Researcher: The target is small ribosomal subunit protein uS11c: MKKSKRTDRKGSIHIQSTFNNTLITVSDAQGACVCWSSAGLVGFKGAKKGTPFAAGMAAEKVAQLAKDQGMKQVDVFVKGPGAGRETAIRALEAAGLQITSIQDVTGIPHNGCRPPKRRRV

The starting minibinder is: GPSGAEAEREYREFLELRGIFLEILPSIREYVRELLAPKYVESWDRRIDRMERLAEAARNKEEVERLIEEFIQ

Folding the sequences together gives this model.
């Protein structure tokens, strides 16, 4: 039997949509990867690869893996347009993770020029 | 051994699984480079490079499944 790893109580989940696939990754507060899954891998065993249903299954899988390591609360970040993102978010919550925030980061530019916020005076 | 139809189906499943895995790796590299702490990036880049090479060299579905299980950990 393998010793289970423990992680922080709080972490981050990124839901990344690319074409017909959804990648779901879990990171701890130290910036380390805890676990991940994708709709493509989960759906390969079933007939509905790339569907919102497969994205929900991938989310359920990573949520359980994260909970098994002691994670309870997550900030969620969503990138890309995808029919599966809402289903994935609901699956994270149904699996028992407490979602403390949800942020859509689609189209947020890379670090670079700061926006001209100062002109608001 | 398996019948000819079973062997052909298993080979097609192998190709599909390998394709899915190779397709995921660029997205994971993006995640690693943009979101993980900098001290983990180089080791993850090497790990991803190794997985790409091994997946491209894999000969059957079982080998790909083993790579995926190793990588998920």
């Amino acid at each position: 039997m393998k010793k289970s790893k423990r992680t922080d109580r709080k972490g981050s989940i990124h839901i990344q949509s690319t074409f017909n696939n959804t990648l779901i990754t879990v990171s701890d507060a130290q910036g380390a990867c805890v676990c991940w899954s994708s709709a493509g891998l989960v759906g390969f065993k079933g007939a509905k690869k790339g569907t919102p249903f497969a994205a929900g299954m991938a989310a359920e899988k990573v949520a359980q893996l994260a909970k098994d390591q002691g994670m309870k609360q997550v900030d969620v970040f969503v990138k890309g347009p995808g029919a599966g993102r809402e289903t994935a978010i609901r699956a994270l919550e149904a699996a028992g993770l407490q979602i403390t925030s949800i942020q859509d980061v689609t189209g947020i530019p890379h670090n670079g020029c700061r926006p001209p916020k100062r002109r608001r005076v | 051994g398996p019948s000819g139809a079973e062997a052909e189906r298993e080979y097609r499943e192998f190709l599909e699984l390998r394709g899915i895995f190779l397709e995921i790796l660029p997205s994971i590299r993006e995640y690693v480079r943009e979101l993980l702490a900098p001290k983990y990036v180089e080791s993850w880049d090497r790990r991803i490079d190794r997985m790409e090479r091994l997946a491209e060299a894999a000969r059957n579905k079982e080998e790909v499944e083993r790579l995926i299980e190793e990588f998920i950990q």

Where do they meet?

Modeller: The binder's first helix runs from the target's helical Leu41 and Phe44 across strands bearing Trp36, Leu23 and His14. The following loop and second helix meet target loop residues Gly31 to Cys33, and the third helix returns to Trp36, Leu41 and Phe44. All structures and outcomes here are computed, not measured.

Researcher: Binder Ile72, in the third helix, rests on target Trp36. Does Ile72His raise predicted binding?

Modeller: It does, and this candidate becomes the reference, the design that changes are made on and judged against. Histidine keeps the packing and adds a hydrogen bond to Trp36's backbone, which probably explains the gain.

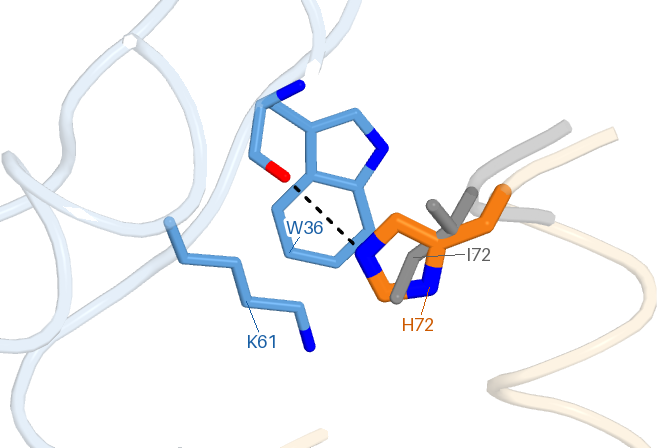
Ile72His beside target Trp36 and Lys61, with the old side chain gray, the new one orange and target residues blue. Only one of the repeated predictions is pictured each time, with dashes for its possible hydrogen bonds; only those that persist from model to model count as bonds in the text.

Researcher: Binder Glu13 grazes target Phe44, while His72 bonds to target Trp36. How would you classify Glu13Phe with His72Tyr?

Modeller: Strongly detrimental to predicted affinity. No reliable pose emerges, so contacts cannot explain the loss, and neither change can be singled out.

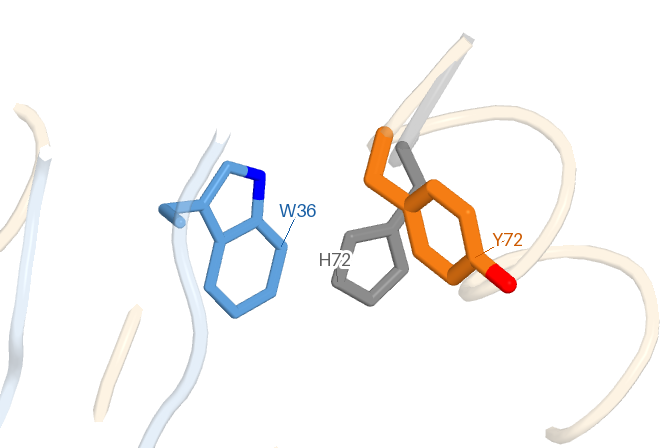
His72Tyr overlaid on the reference pose, beside target Trp36.

Researcher: Binder Trp44, in the second helix, touches target Cys33. True or false: Trp44Leu, with His72Leu at the Trp36 contact, strengthens modelled binding.

Modeller: False; predicted binding gets far weaker, and the binder's placement is uncertain. Leucine lacks both tryptophan's broad ring and histidine's hydrogen-bonding groups, and either loss could matter.

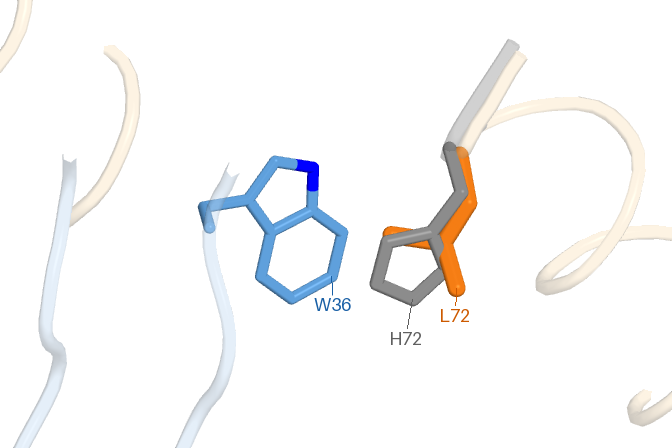
His72Leu overlaid on the reference pose, beside target Trp36.

Researcher: Binder Ser27, in the first helix, hydrogen-bonds through its backbone to target Gln16. Is the target predicted to be held less tightly after Ser27Met?

Modeller: No, more tightly in the model, so the change is kept. The bond remains, and methionine packs against target Gln16 and Leu23, apparently covering surface beyond serine's reach.

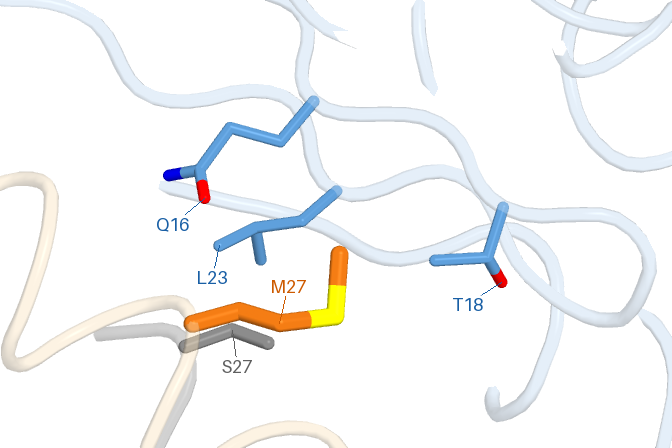
Ser27Met with target Gln16, Thr18 and Leu23.

Researcher: The binder's Lys61, in the third helix, lies against target Phe44. Say whether Lys61Met raises predicted binding.

Modeller: It doesn't; computed binding is about flat, so lysine stays. Methionine also touches Phe44, suggesting that either long side chain serves.

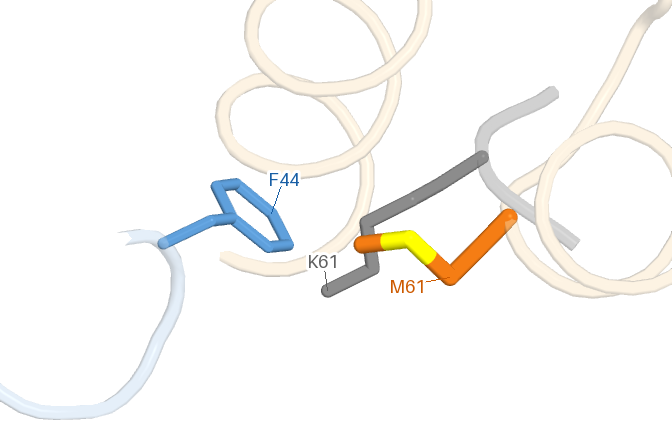
Lys61Met beside target Phe44.

Researcher: Binder Leu35 meets target His14, and binder Phe71 meets target Trp36. Is Leu35Thr with Phe71Leu enhancing, neutral or detrimental?

Modeller: Enhancing, by prediction, and both enter the reference. Each keeps its partner, and Leu71's backbone gains a hydrogen bond to Trp36, although binder Ile24 loses touch with that tryptophan. The bond may help, but the two changes share the credit.

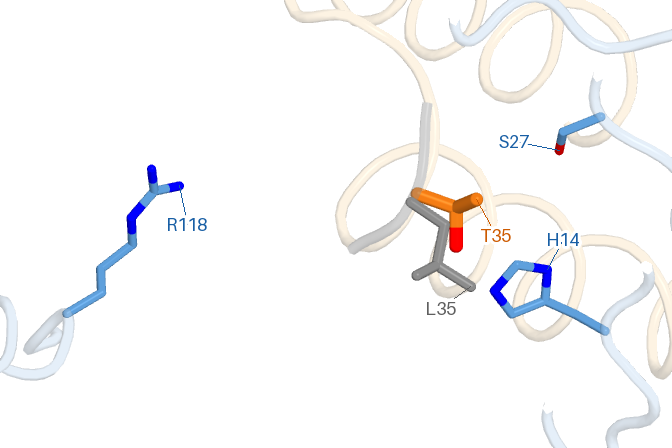
Leu35Thr with target His14, Ser27 and Arg118.

Researcher: Binder Tyr31, in the first helix, covers target His14, Thr25 and Cys33, and hydrogen-bonds to target Ser27 and the Val26 backbone. True or false: Tyr31Gly strengthens predicted binding.

Modeller: False; it is modelled as far weaker. Glycine makes only a backbone bond to target Gln16, while binder Leu36 picks up target Gly31. Neither seems to replace the ring, and glycine may also loosen the helix.

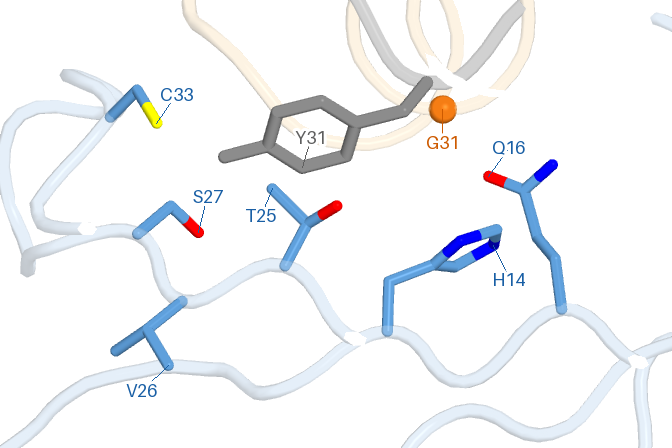
Tyr31Gly among target His14, Gln16, Thr25, Val26, Ser27 and Cys33.

Researcher: Binder Glu30 forms a salt bridge with target Lys79. Should we expect looser binding after Glu30Ala?

Modeller: Yes, much looser in the prediction. Alanine merely brushes target Gln16, and binder Leu71's bond to Trp36 also disappears. Losing the charge pair is the likeliest cause.

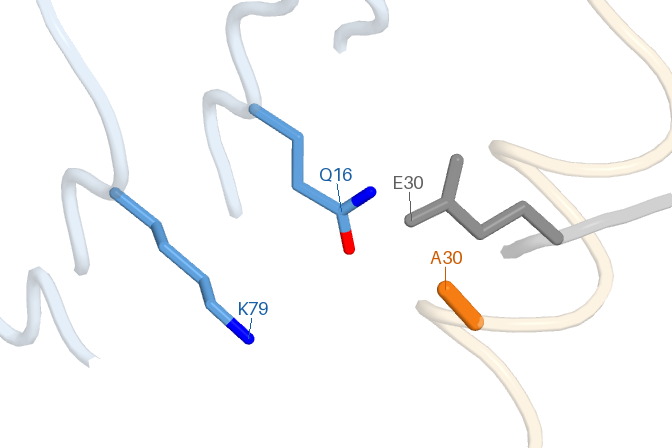
Glu30Ala with target Gln16 and Lys79.

Researcher: Does Tyr31Leu, replacing the ring that spans target His14, Thr25 and Cys33, raise predicted binding?

Modeller: It doesn't; computed binding falls sharply. Leucine retains His14 and Thr25 but loses Cys33 and the hydrogen bonds. Binder Leu36 also leaves target Ala32 and Cys33, though Ile24 regains Trp36. Hydrophobicity alone appears insufficient here.

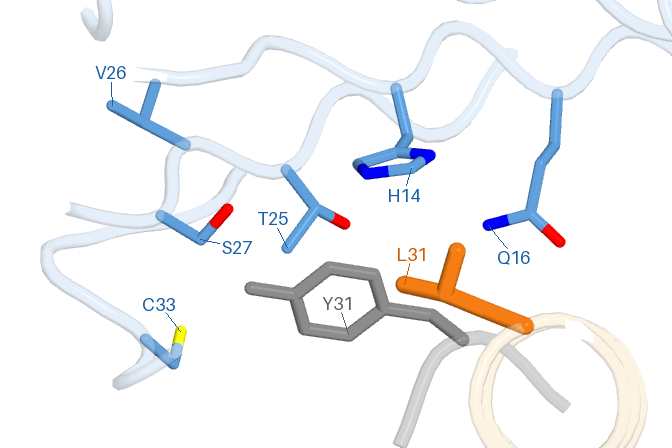
Tyr31Leu among target His14, Gln16, Thr25, Val26, Ser27 and Cys33.

Researcher: Binder Glu13, in the first helix, only skims target Phe44. Classify the effect of Glu13Val.

Modeller: Highly detrimental to predicted affinity, with no dependable pose. So slight a contact doesn't explain that; valine's poor fit in helices is one possibility.

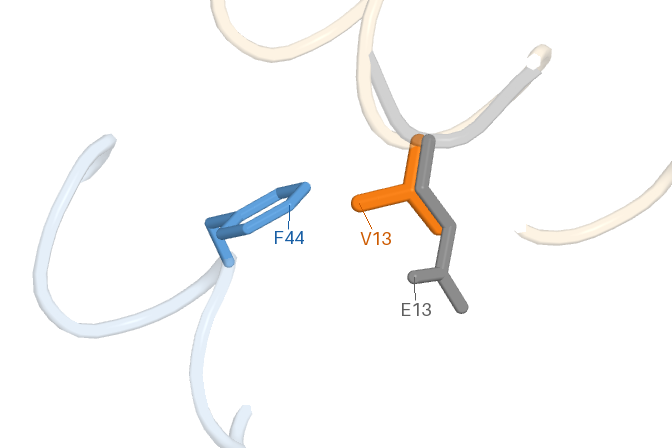
Glu13Val overlaid on the reference pose, beside target Phe44.

Researcher: Binder Tyr40, in the second helix, lies over target Gly31 and Ala32. True or false: Tyr40Gln improves modelled binding.

Modeller: False; predicted binding is much weaker. Glutamine keeps only Ala32, and binder Leu71 loses its bond to Trp36. A flat ring probably suits the exposed backbone at glycine better.

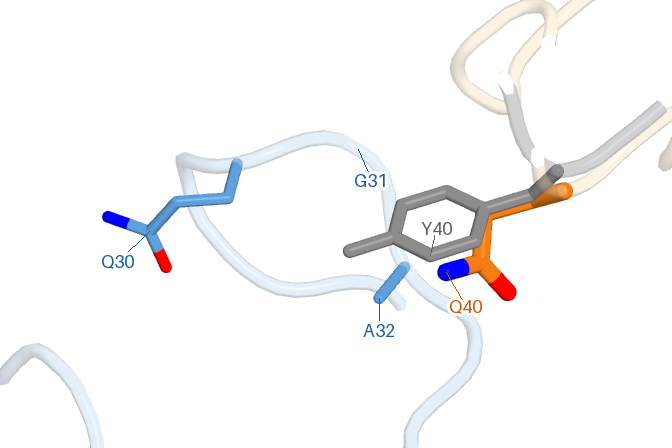
Tyr40Gln with target Gln30, Gly31 and Ala32.

Researcher: Binder Ile28, in the first helix, contacts target Leu23 and Trp36. Will the modelled grip be looser after Ile28Met?

Modeller: No, it is predicted to tighten, making this candidate the reference. Methionine keeps both partners and adds target Thr25, while binder Ile24 regains Trp36. The unbranched chain may settle more easily against the strands.

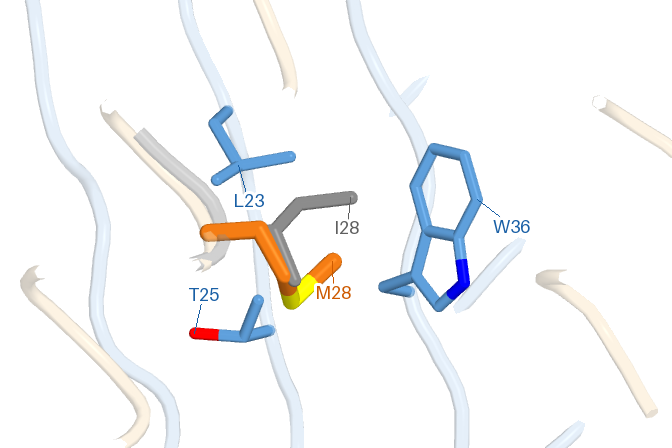
Ile28Met with target Leu23, Thr25 and Trp36.

Researcher: Binder Ile68, in the third helix, leans on target Leu41. Say whether Ile68Ser raises predicted binding.

Modeller: It doesn't; computed binding is roughly level, and isoleucine stays. Serine hardly reaches Leu41, so that contact seems to contribute little.

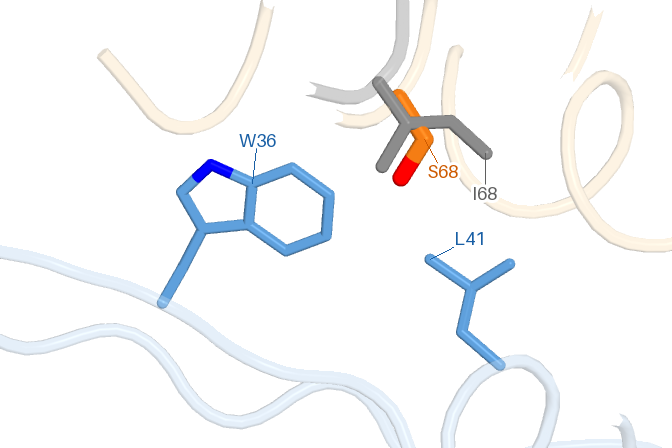
Ile68Ser with target Trp36 and Leu41.

Researcher: Binder Leu71 packs against target Trp36 and bonds to it through its own backbone. How does Leu71Ile classify?

Modeller: Detrimental to predicted affinity. The packing survives but the hydrogen bond goes, perhaps because branching near the backbone shifts the helix end.

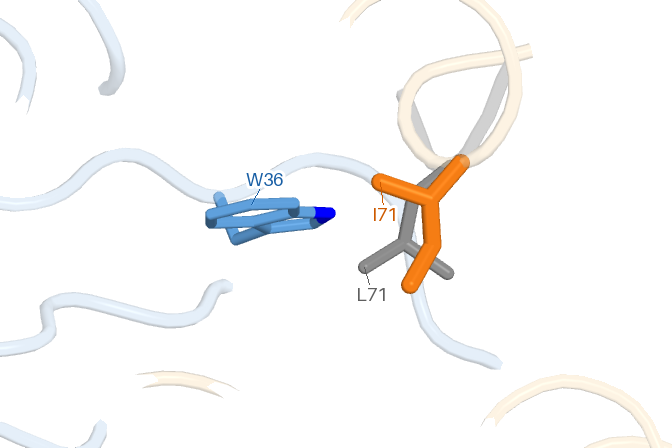
Leu71Ile beside target Trp36.

Researcher: Binder Arg33, in the first helix, has no lasting target contact. True or false: Arg33Met strengthens predicted binding.

Modeller: False; modelled binding is essentially unchanged, so arginine stays. Methionine finds no steady partner either, and a new salt bridge from binder Glu23 to target Lys49 brings no evident benefit.

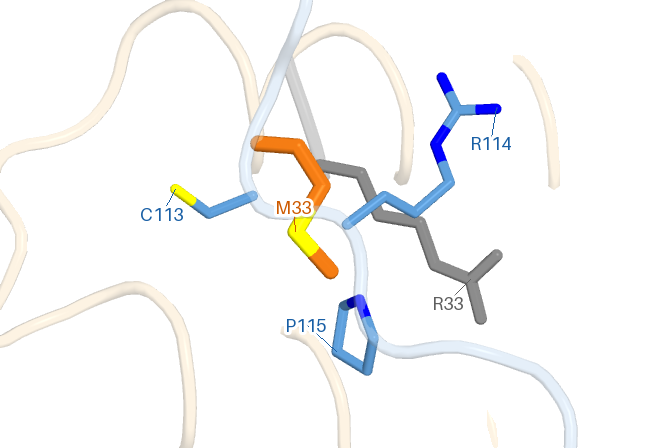
Arg33Met with target Cys113, Arg114 and Pro115.

Researcher: Binder Tyr31 has its ring contacts and its hydrogen bonds to target Val26 and Ser27. Is the target predicted to be bound less tightly after Tyr31Phe?

Modeller: No, about equally tightly in the model, and tyrosine is retained. Phenylalanine contacts target His14, Thr25, Ser27 and Cys33 without those bonds, and binder Leu36 adds target Gly31. Given the glycine and leucine results, the ring seems to matter more than the hydroxyl.

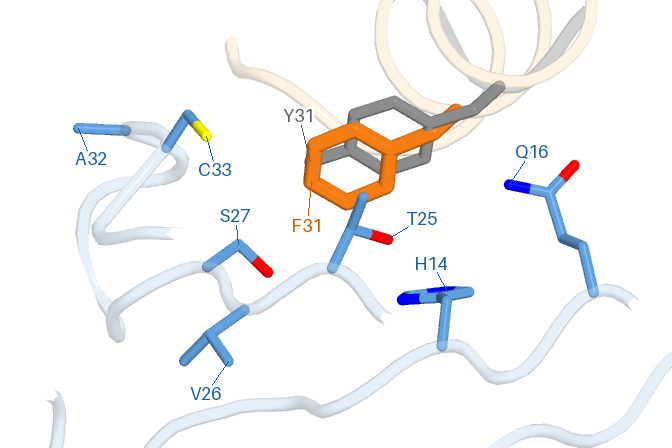
Tyr31Phe among target His14, Thr25, Val26, Ser27 and Cys33.

Researcher: Does Leu71Tyr, at the binder leucine that touches and bonds to target Trp36, raise predicted binding?

Modeller: It doesn't; computed binding drops steeply. Tyrosine touches Trp36 without the backbone bond, as phenylalanine and isoleucine do. Leucine's shape may be what permits that bond, though the contacts don't explain why this loss is so large.

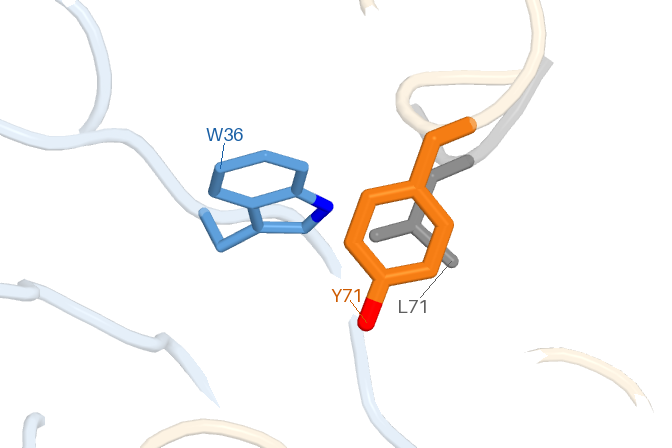
Leu71Tyr beside target Trp36.

Researcher: Which candidate is best overall?

Modeller: The one carrying Ser27Met, Ile28Met, Leu35Thr, Phe71Leu and Ile72His, predicted to bind far better than the start: GPSGAEAEREYREFLELRGIFLEILPMMREYVRETLAPKYVESWDRRIDRMERLAEAARNKEEVERLIEELHQ

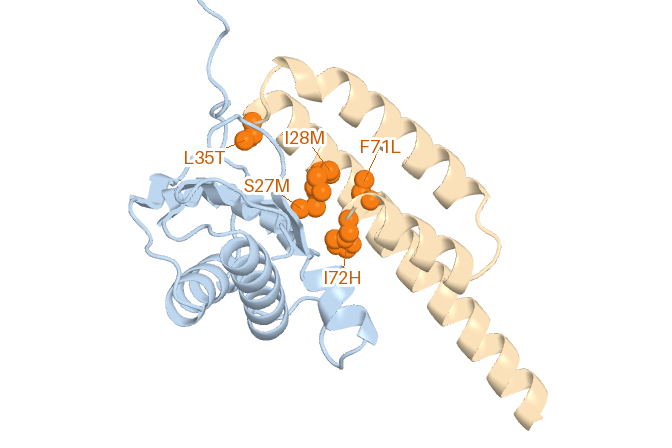
The final complex, with the target pale blue, the binder pale orange and side chains that differ from the start as orange spheres.

Researcher: What does this target want from a binder?

Modeller: On the binder's first helix, the predictions favor methionines at 27 and 28 over the strands around target Leu23, an aromatic ring at 31, and glutamate at 30 facing target Lys79. They favor binder Tyr40 against the target's Gly31 loop, and binder Leu71 and His72 for packing and hydrogen bonding at target Trp36. Binder Thr35 is supported only alongside Leu71, while positions 33, 61 and 68 tolerate the changes tried without gain.

They argue against removing the binder's rings at 31 or 40, giving up the salt bridge at 30, placing isoleucine or tyrosine at 71, or putting valine at 13, however lightly that position touches the target.